The target is DNA-3-methyladenine glycosylase II from a land plant.

Target sequence: MSFPRSIPTTSSTPESSSLDSFRYHSNTVVMTPKPQRFKRVAKPPTTPPRKTRRSILPNPSSSSEPHISFENTKPLPREFFQIDALDLAPRLLGKFLRRDDVVLQITEVEAYRSNDSASHGRFGITPRTAPVFGPGGHAYVYLCYGLHTMLNVVADKEGVGAGVLIRSCAPICGLDVIQQRRGQKTDKPILLTGPGKVGQALGLSTEWSNHPLYTPGGVELLDGPEPENILVGPRVGIQFALPEHVDALWRFAIADSAWISAPRNTLRPPL

Starting minibinder: MTKEEKIERFLNYLEEHLEDFLEAWKLNGLSPAQVKNGLRQMVFPFVHFFKFLAKAEDDDDDDDDDDDDEDDDDDGGFAGF

In silico complex, binder last:
Amino acid sequence: MSFPRSIPTTSSTPESSSLDSFRYHSNTVVMTPKPQRFKRVAKPPTTPPRKTRRSILPNPSSSSEPHISFENTKPLPREFFQIDALDLAPRLLGKFLRRDDVVLQITEVEAYRSNDSASHGRFGITPRTAPVFGPGGHAYVYLCYGLHTMLNVVADKEGVGAGVLIRSCAPICGLDVIQQRRGQKTDKPILLTGPGKVGQALGLSTEWSNHPLYTPGGVELLDGPEPENILVGPRVGIQFALPEHVDALWRFAIADSAWISAPRNTLRPPL
Amino acid sequence: MTKEEKIERFLNYLEEHLEDFLEAWKLNGLSPAQVKNGLRQMVFPFVHFFKFLAKAEDDDDDDDDDDDDEDDDDDGGFAGF
């Protein structure tokens, strides 16, 4: 007698980084004009005009086709990511994040190093922080407040526990999909200026942790133009950290971009 | 999402983070300074979330003009790594 009805939950893939993703590319869709805003919906409509608006993604006629094609663009190699987070972070500015027909340009990032009292890895490895200590070039996706999906790029070698938070992007392709996911009709910077906004625009969830960004398919990191000038400043929202980390100028942004999250007034040219 | 649903998700988030903090303490040991740092972080999301919730209740059918680029009210503003 035998019951092969065991719970087949033994997913012992030797390397979560070996998950080769499906390719969801071939998109050249570009931003649309003035999108609709999303609005919460709670009740049947029985009242005079409520000021709630439901965001509806633009139809095909309101989406723009990009002048840039990414069909032949390959992801950055694994070695690109296996450096100190403080070196990696500014090098990510101007690079592209691609998922399916959505392409975003990275405009603002923050670096987190292994001995950083602001880092999720600051207390060592746990089941929850294990992705932080993975090899460079993998995603670490964190759900802030239970509401905001935050995309991080793991940096350095396996075991170090360093990475780069993607704080803001500019839309390059797939604006209608971005607007639908964000529930917003706008094409203004508020669409993507914030790390939760970036994660939502890419449709990410915490199950994307350990996803390799250097292999074709899924979420990919692509080469892009180096910005001519960058800004630096202290990181946002880490007042619980030691003063030296609170004050460290480990936030980087493209100087002439409108696609930077608040506060902008703490960013300055490097000296 | 309703206000009550957002609050429930936030309470779950706090519970998960407390559990992770306690597990890190058990598995790795924490110095008094690390414990203080962890406790400070537990309070920070609480303040940030209720600011976020209060801002969401002012949602009006505004156009998408940006009058002040210093205001990032739907992001949470929490450090992400």

All structures and binding outcomes below are computed, not measured experimentally.

## Mutant 1

The binder receives p.Asp20His/p.Gln41Glu/p.Phe78Val. Asp20, in helix 1, contacts target Thr126 and Arg128; Gln41, in helix 2, hydrogen-bonds to target Arg122; and Phe78, in the tail, rests on target Cys144 and Tyr145.

The combination is predicted to strengthen binding and becomes the best design so far. Glu41 forms a salt bridge with target Arg122, His20 adds packing against target Thr126, and Val78 reaches target Met150 while its backbone bonds to target Arg167. Charge pairing plausibly helps, although no mutation is isolated.

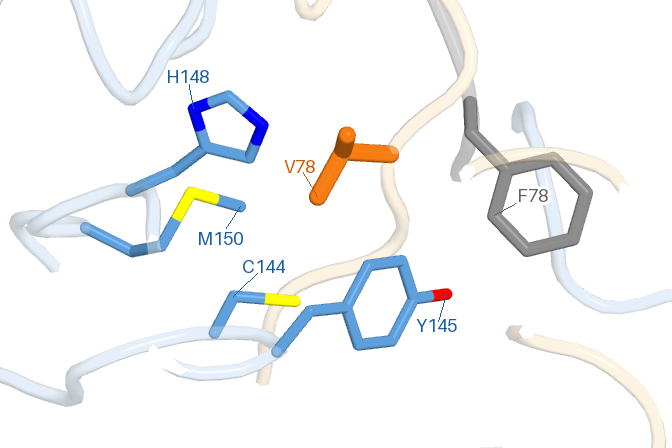
Binder p.Phe78Val beside target Cys144, Tyr145, His148 and Met150, with the old side chain gray, the new one orange and target residues blue. Each close-up shows one of several predicted models, with close polar atoms joined by dashes; the text goes by what most predictions agree on, which may be fewer bonds.

## Mutant 2

In p.Leu22Phe/p.Glu41Arg/p.Asp68Glu, the outgoing residues meet target Phe3, Arg122 and Lys185, respectively.

This mutant ranks far worse. Arg41 puts positive charge beside target Arg122, probably turning attraction into repulsion. Phe22 and Glu68 also make little contact, so the cause may be shared.

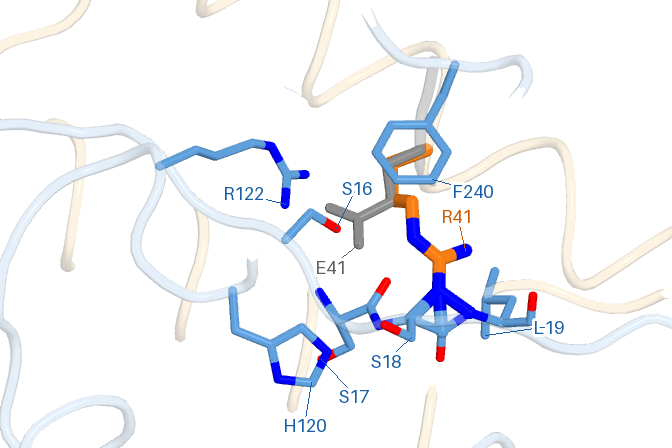
Binder p.Glu41Arg near target His120, Arg122 and Phe240.

## Mutant 3

The pair p.Lys3Asn/p.Asp60Arg replaces a lysine with no steady partner and an aspartate salt-bridged to target Arg37.

The ranking is essentially unchanged, and neither mutation is kept. Neither new residue holds a contact, suggesting that this salt bridge contributes little.

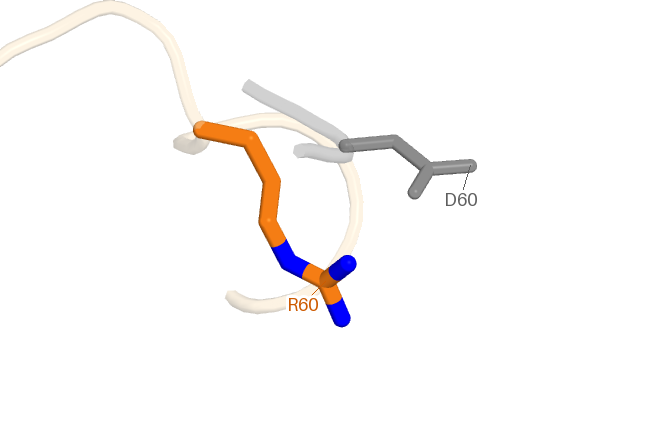
Binder p.Asp60Arg, with the old binder laid onto the new pose and no target residue close enough to draw.

## Mutant 4

Helix 1 takes p.Glu15Trp/p.Ala24Met/p.Leu27Tyr. Glu15 has no stable contact, Ala24 grazes target Phe123 and Thr126, and Leu27 lies against that threonine.

The calculation strongly disfavors the set. Trp15 reaches target Pro35, Met24 presses on target Phe123 and Thr126, and Tyr27 moves to target Pro127. Binder Phe21 and Gln34 lose interactions with the same target loop, so the added bulk may displace the binder.

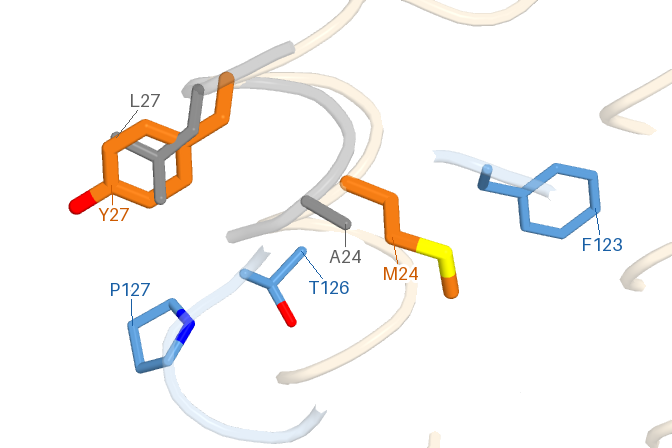
Binder p.Leu27Tyr and p.Ala24Met beside target Phe123, Thr126 and Pro127.

## Mutant 5

Helix 2 receives p.Asn37Tyr/p.Gly38Phe/p.Pro45Trp. Asn37 hydrogen-bonds to target Arg122 and the backbone of target Ser117 and Phe240. Gly38 skims target Arg122 and Phe123, and Pro45 sits against target Tyr145.

The mutant scores far below the best design so far. The new rings meet target Leu242, Phe123 and Tyr145, respectively, but the hydrogen bonds from position 37 vanish. Aromatic packing apparently cannot replace that polar network.

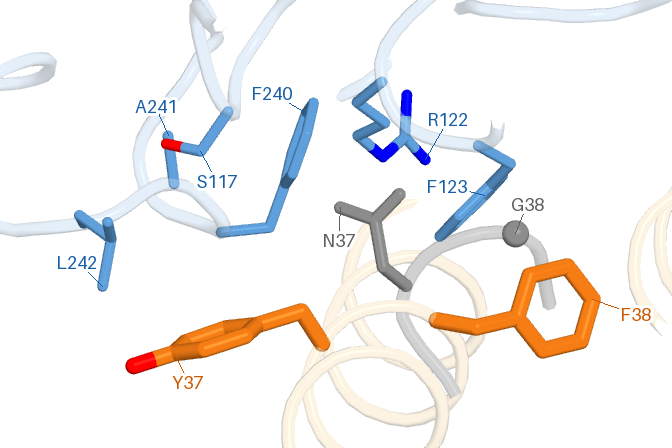
Binder p.Asn37Tyr and p.Gly38Phe near target Ser117, Arg122, Phe123, Phe240 and Leu242.

## Mutant 6

The mutations are p.Leu18Gln/p.Val78Ala. Leu18 makes no lasting target contact, whereas Val78 packs against target Tyr145 and Met150.

The pair underperforms badly in silico, and no reliable complex emerges. Alanine may leave a hydrophobic gap, or glutamine may unsettle the binder's fold, but no contacts are available to decide.

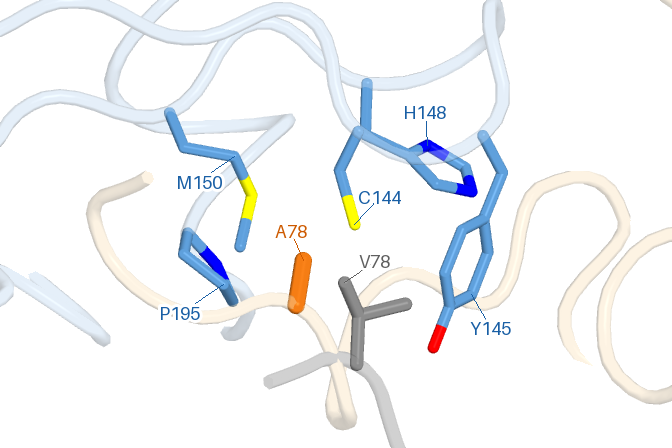
Binder p.Val78Ala, laid onto the earlier design's pose, near target Tyr145 and Met150.

## Mutant 7

In p.Tyr13Asn/p.Glu15Lys, the outgoing tyrosine rests on target Tyr145 and the glutamate has no steady partner.

Binding is predicted to weaken. Asn13 hydrogen-bonds to the backbone of target Tyr145 and Gly146, while Lys15 stays unengaged. The new bonds may not repay the loss of the aromatic ring.

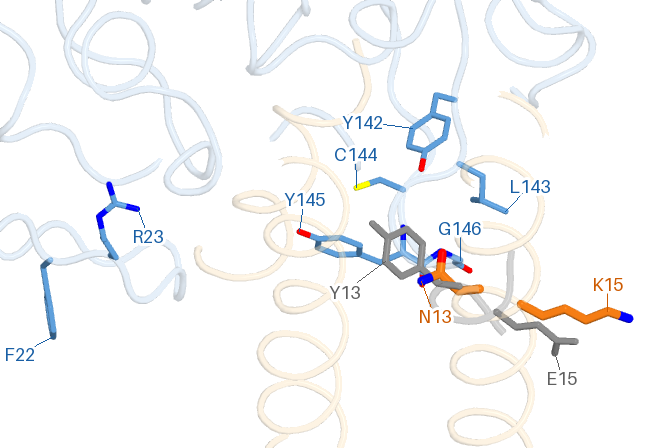
Binder p.Tyr13Asn and p.Glu15Lys, with target Phe22, Arg23, Tyr145 and Gly146.

## Mutant 8

Helix 1 carries p.Lys3Arg/p.Phe21Tyr/p.Ala24Gln. Lys3 lacks a stable contact, Phe21 packs against target Phe123, and Ala24 brushes target Phe123 and Thr126.

The result ranks far worse, with no dependable binding pose. As in mutant 4, a larger residue 24 may cause crowding, though burying the Tyr21 hydroxyl could also be costly.

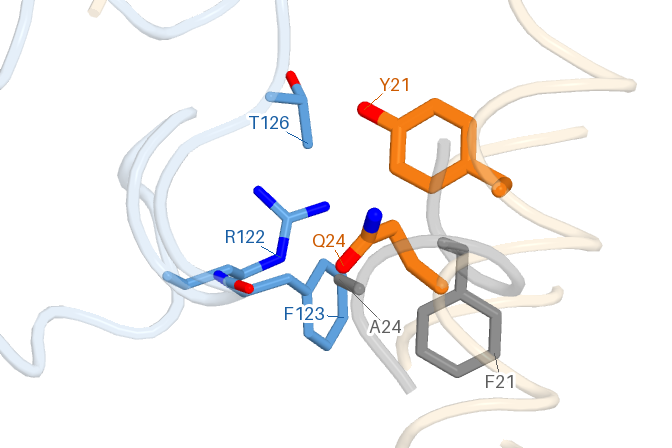
Binder p.Ala24Gln and p.Phe21Tyr beside target Arg122, Phe123 and Thr126.

## Mutant 9

Here p.Glu15Trp/p.Asp75Glu alters the unengaged Glu15 and a tail aspartate that hydrogen-bonds to the backbone of target Gly196 and Lys197.

The calculation disfavors this pair. Trp15 finds no partner, and Glu75 gives up those bonds to touch target Ala262. Nearby acidic binder residues also lose salt bridges. Since the charge is preserved, side-chain length probably matters at position 75.

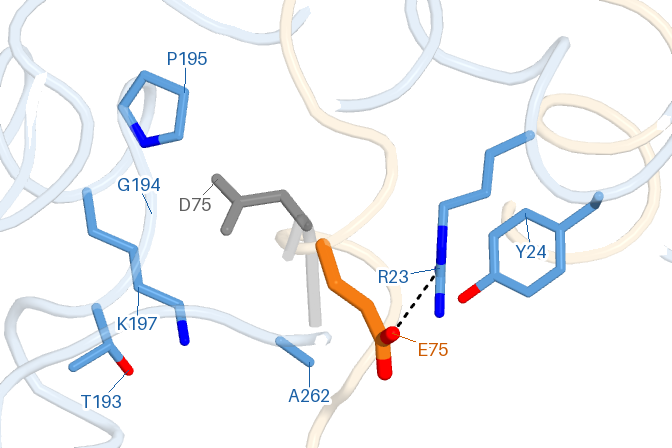
Binder p.Asp75Glu near target Gly194, Pro195, Lys197 and Ala262.

## Mutant 10

With p.Tyr13Asn/p.Ala56Ile/p.Asp68Thr, the residues replaced contact target Tyr145, nothing consistently, and target Lys185, respectively.

This mutant scores below the best design so far. Asn13 bonds to the backbone of target Leu143, Tyr145 and Gly146, while Ile56 and Thr68 hold no contacts. The echo of mutant 7 points toward the missing tyrosine.

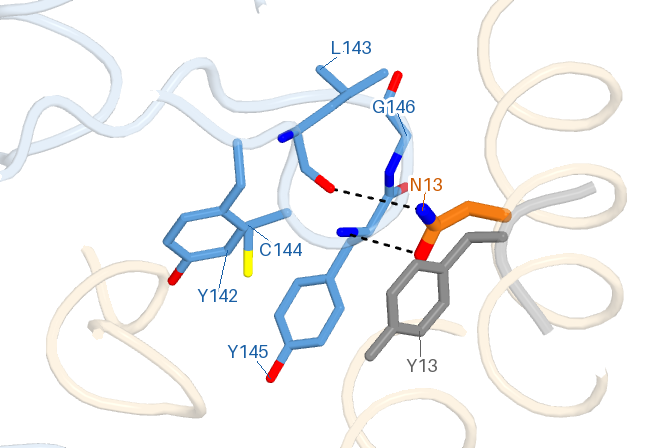
Binder p.Tyr13Asn beside target Tyr142 through Gly146.

## Mutant 11

The binder takes p.Arg9Lys/p.Gly76Met/p.Phe81Met. Arg9 lightly touches target Tyr145 through Leu147, and the Gly76 backbone bonds to target Arg167. Terminal Phe81 occupies a pocket lined by target Tyr112, Val132, Tyr140 and Asn152.

Predicted binding weakens. Lys9 remains marginal, Met76 loses the backbone bond, and Met81 occupies the same pocket. The lost bond may be responsible, or a flexible chain may suit the aromatic lining less than a ring does.

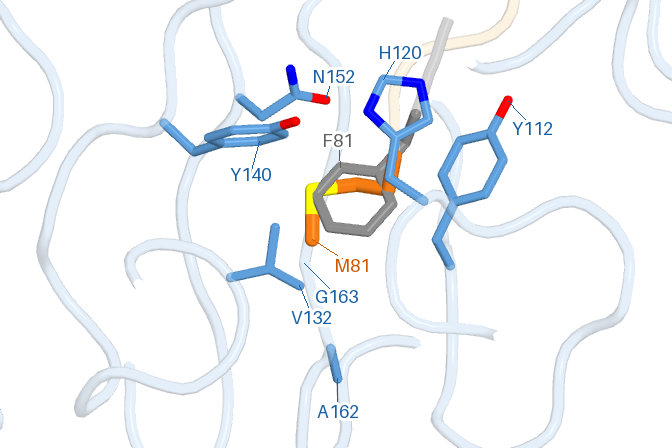
Binder p.Phe81Met among target Tyr112, His120, Val132, Tyr140 and Asn152.

## Mutant 12

Of the residues changed by p.Tyr13Ser/p.Trp25Tyr/p.Ala56Val, only Tyr13 steadily contacts the target, at Tyr145.

The set underperforms in silico. Ser13 still touches target Tyr145 and bonds to the backbone of target Gly146; Tyr25 and Val56 stay unengaged. Again a small polar residue seems a poor substitute for Tyr13, although it is never changed alone.

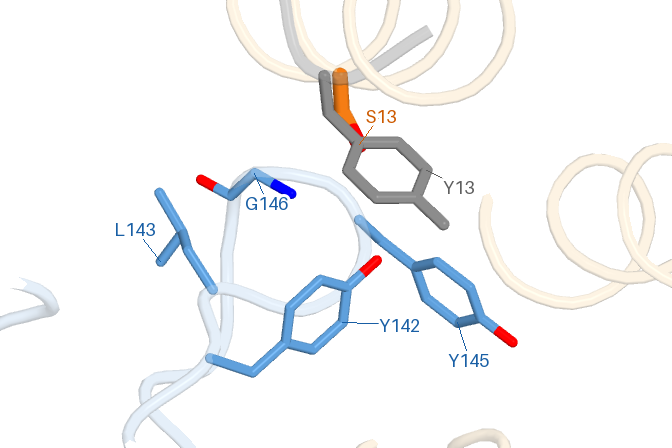
Binder p.Tyr13Ser beside target Tyr142, Leu143, Tyr145 and Gly146.

## Mutant 13

The pair p.Phe52Tyr/p.Asp61Glu lies in helix 2, where Phe52 rests on target Leu147 and His148, and Asp61 grazes target Arg40.

The mutant ranks about level and is not retained. Tyr52 keeps the same partners and Glu61 has none, so the added hydroxyl appears tolerated but unproductive.

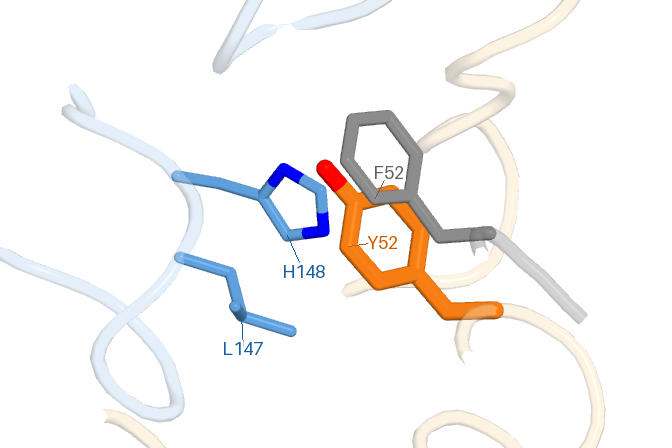
Binder p.Phe52Tyr against target Leu147 and His148.

## Mutant 14

In p.Pro45Lys/p.Gly76Asn, the outgoing proline packs against target Tyr145, and the glycine's backbone bonds to target Arg167.

The calculation favors this pair, and both mutations are kept. Lys45 maintains the packing, and removing proline may regularize helix 2. Unlike Met76, Asn76 preserves the backbone bond, and it adds contact with target Ser261 and Ala262. Either mutation could account for the gain.

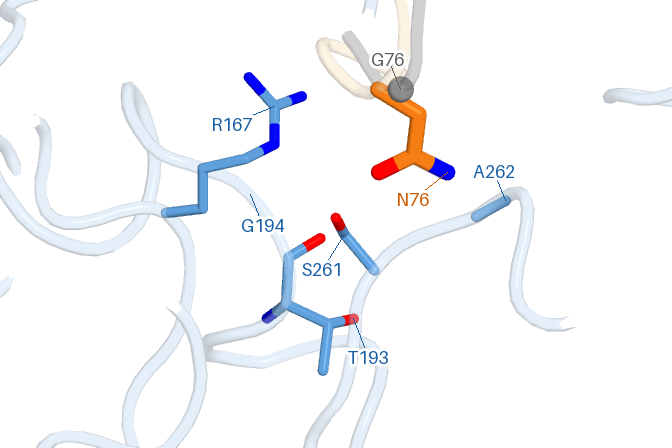
Binder p.Gly76Asn, with the old binder laid onto the new pose, near target Arg167, Ser261 and Ala262.

## Final design and target preferences

The best design overall carries p.Asp20His/p.Gln41Glu/p.Pro45Lys/p.Gly76Asn/p.Phe78Val and ranks far better than the start, with a confidently modelled interface.

Final sequence: MTKEEKIERFLNYLEEHLEHFLEAWKLNGLSPAQVKNGLREMVFKFVHFFKFLAKAEDDDDDDDDDDDDEDDDDDNGVAGF

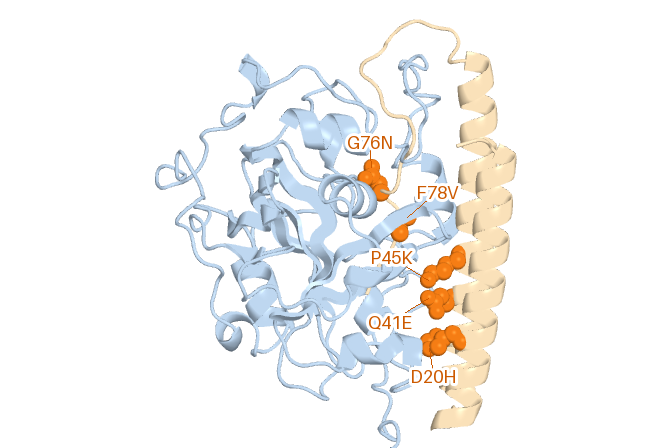
The final complex, with the target pale blue, the binder pale orange and side chains differing from the start as orange spheres.

Because mutations always come in groups, individual preferences remain inferences. Around target Arg122 through Arg128, the predictions favor acidic Glu41 and hydrogen-bonding Asn37 and His20 on the binder, with Phe21 against target Phe123 and a small residue at 24. At target Tyr145, they favor aromatic Tyr13, compact hydrophobic Val78 and Lys45.

In the binder's tail, they favor short, acidic Asp75 facing the backbone of target Gly196 and Lys197, Asn76 with its backbone bonded to target Arg167, and Phe81 in the aromatic pocket.

They argue against positive charge at binder position 41, bulk at 24, 37 or 38, small polar residues at 13, lengthening residue 75 and shrinking residue 78 to alanine.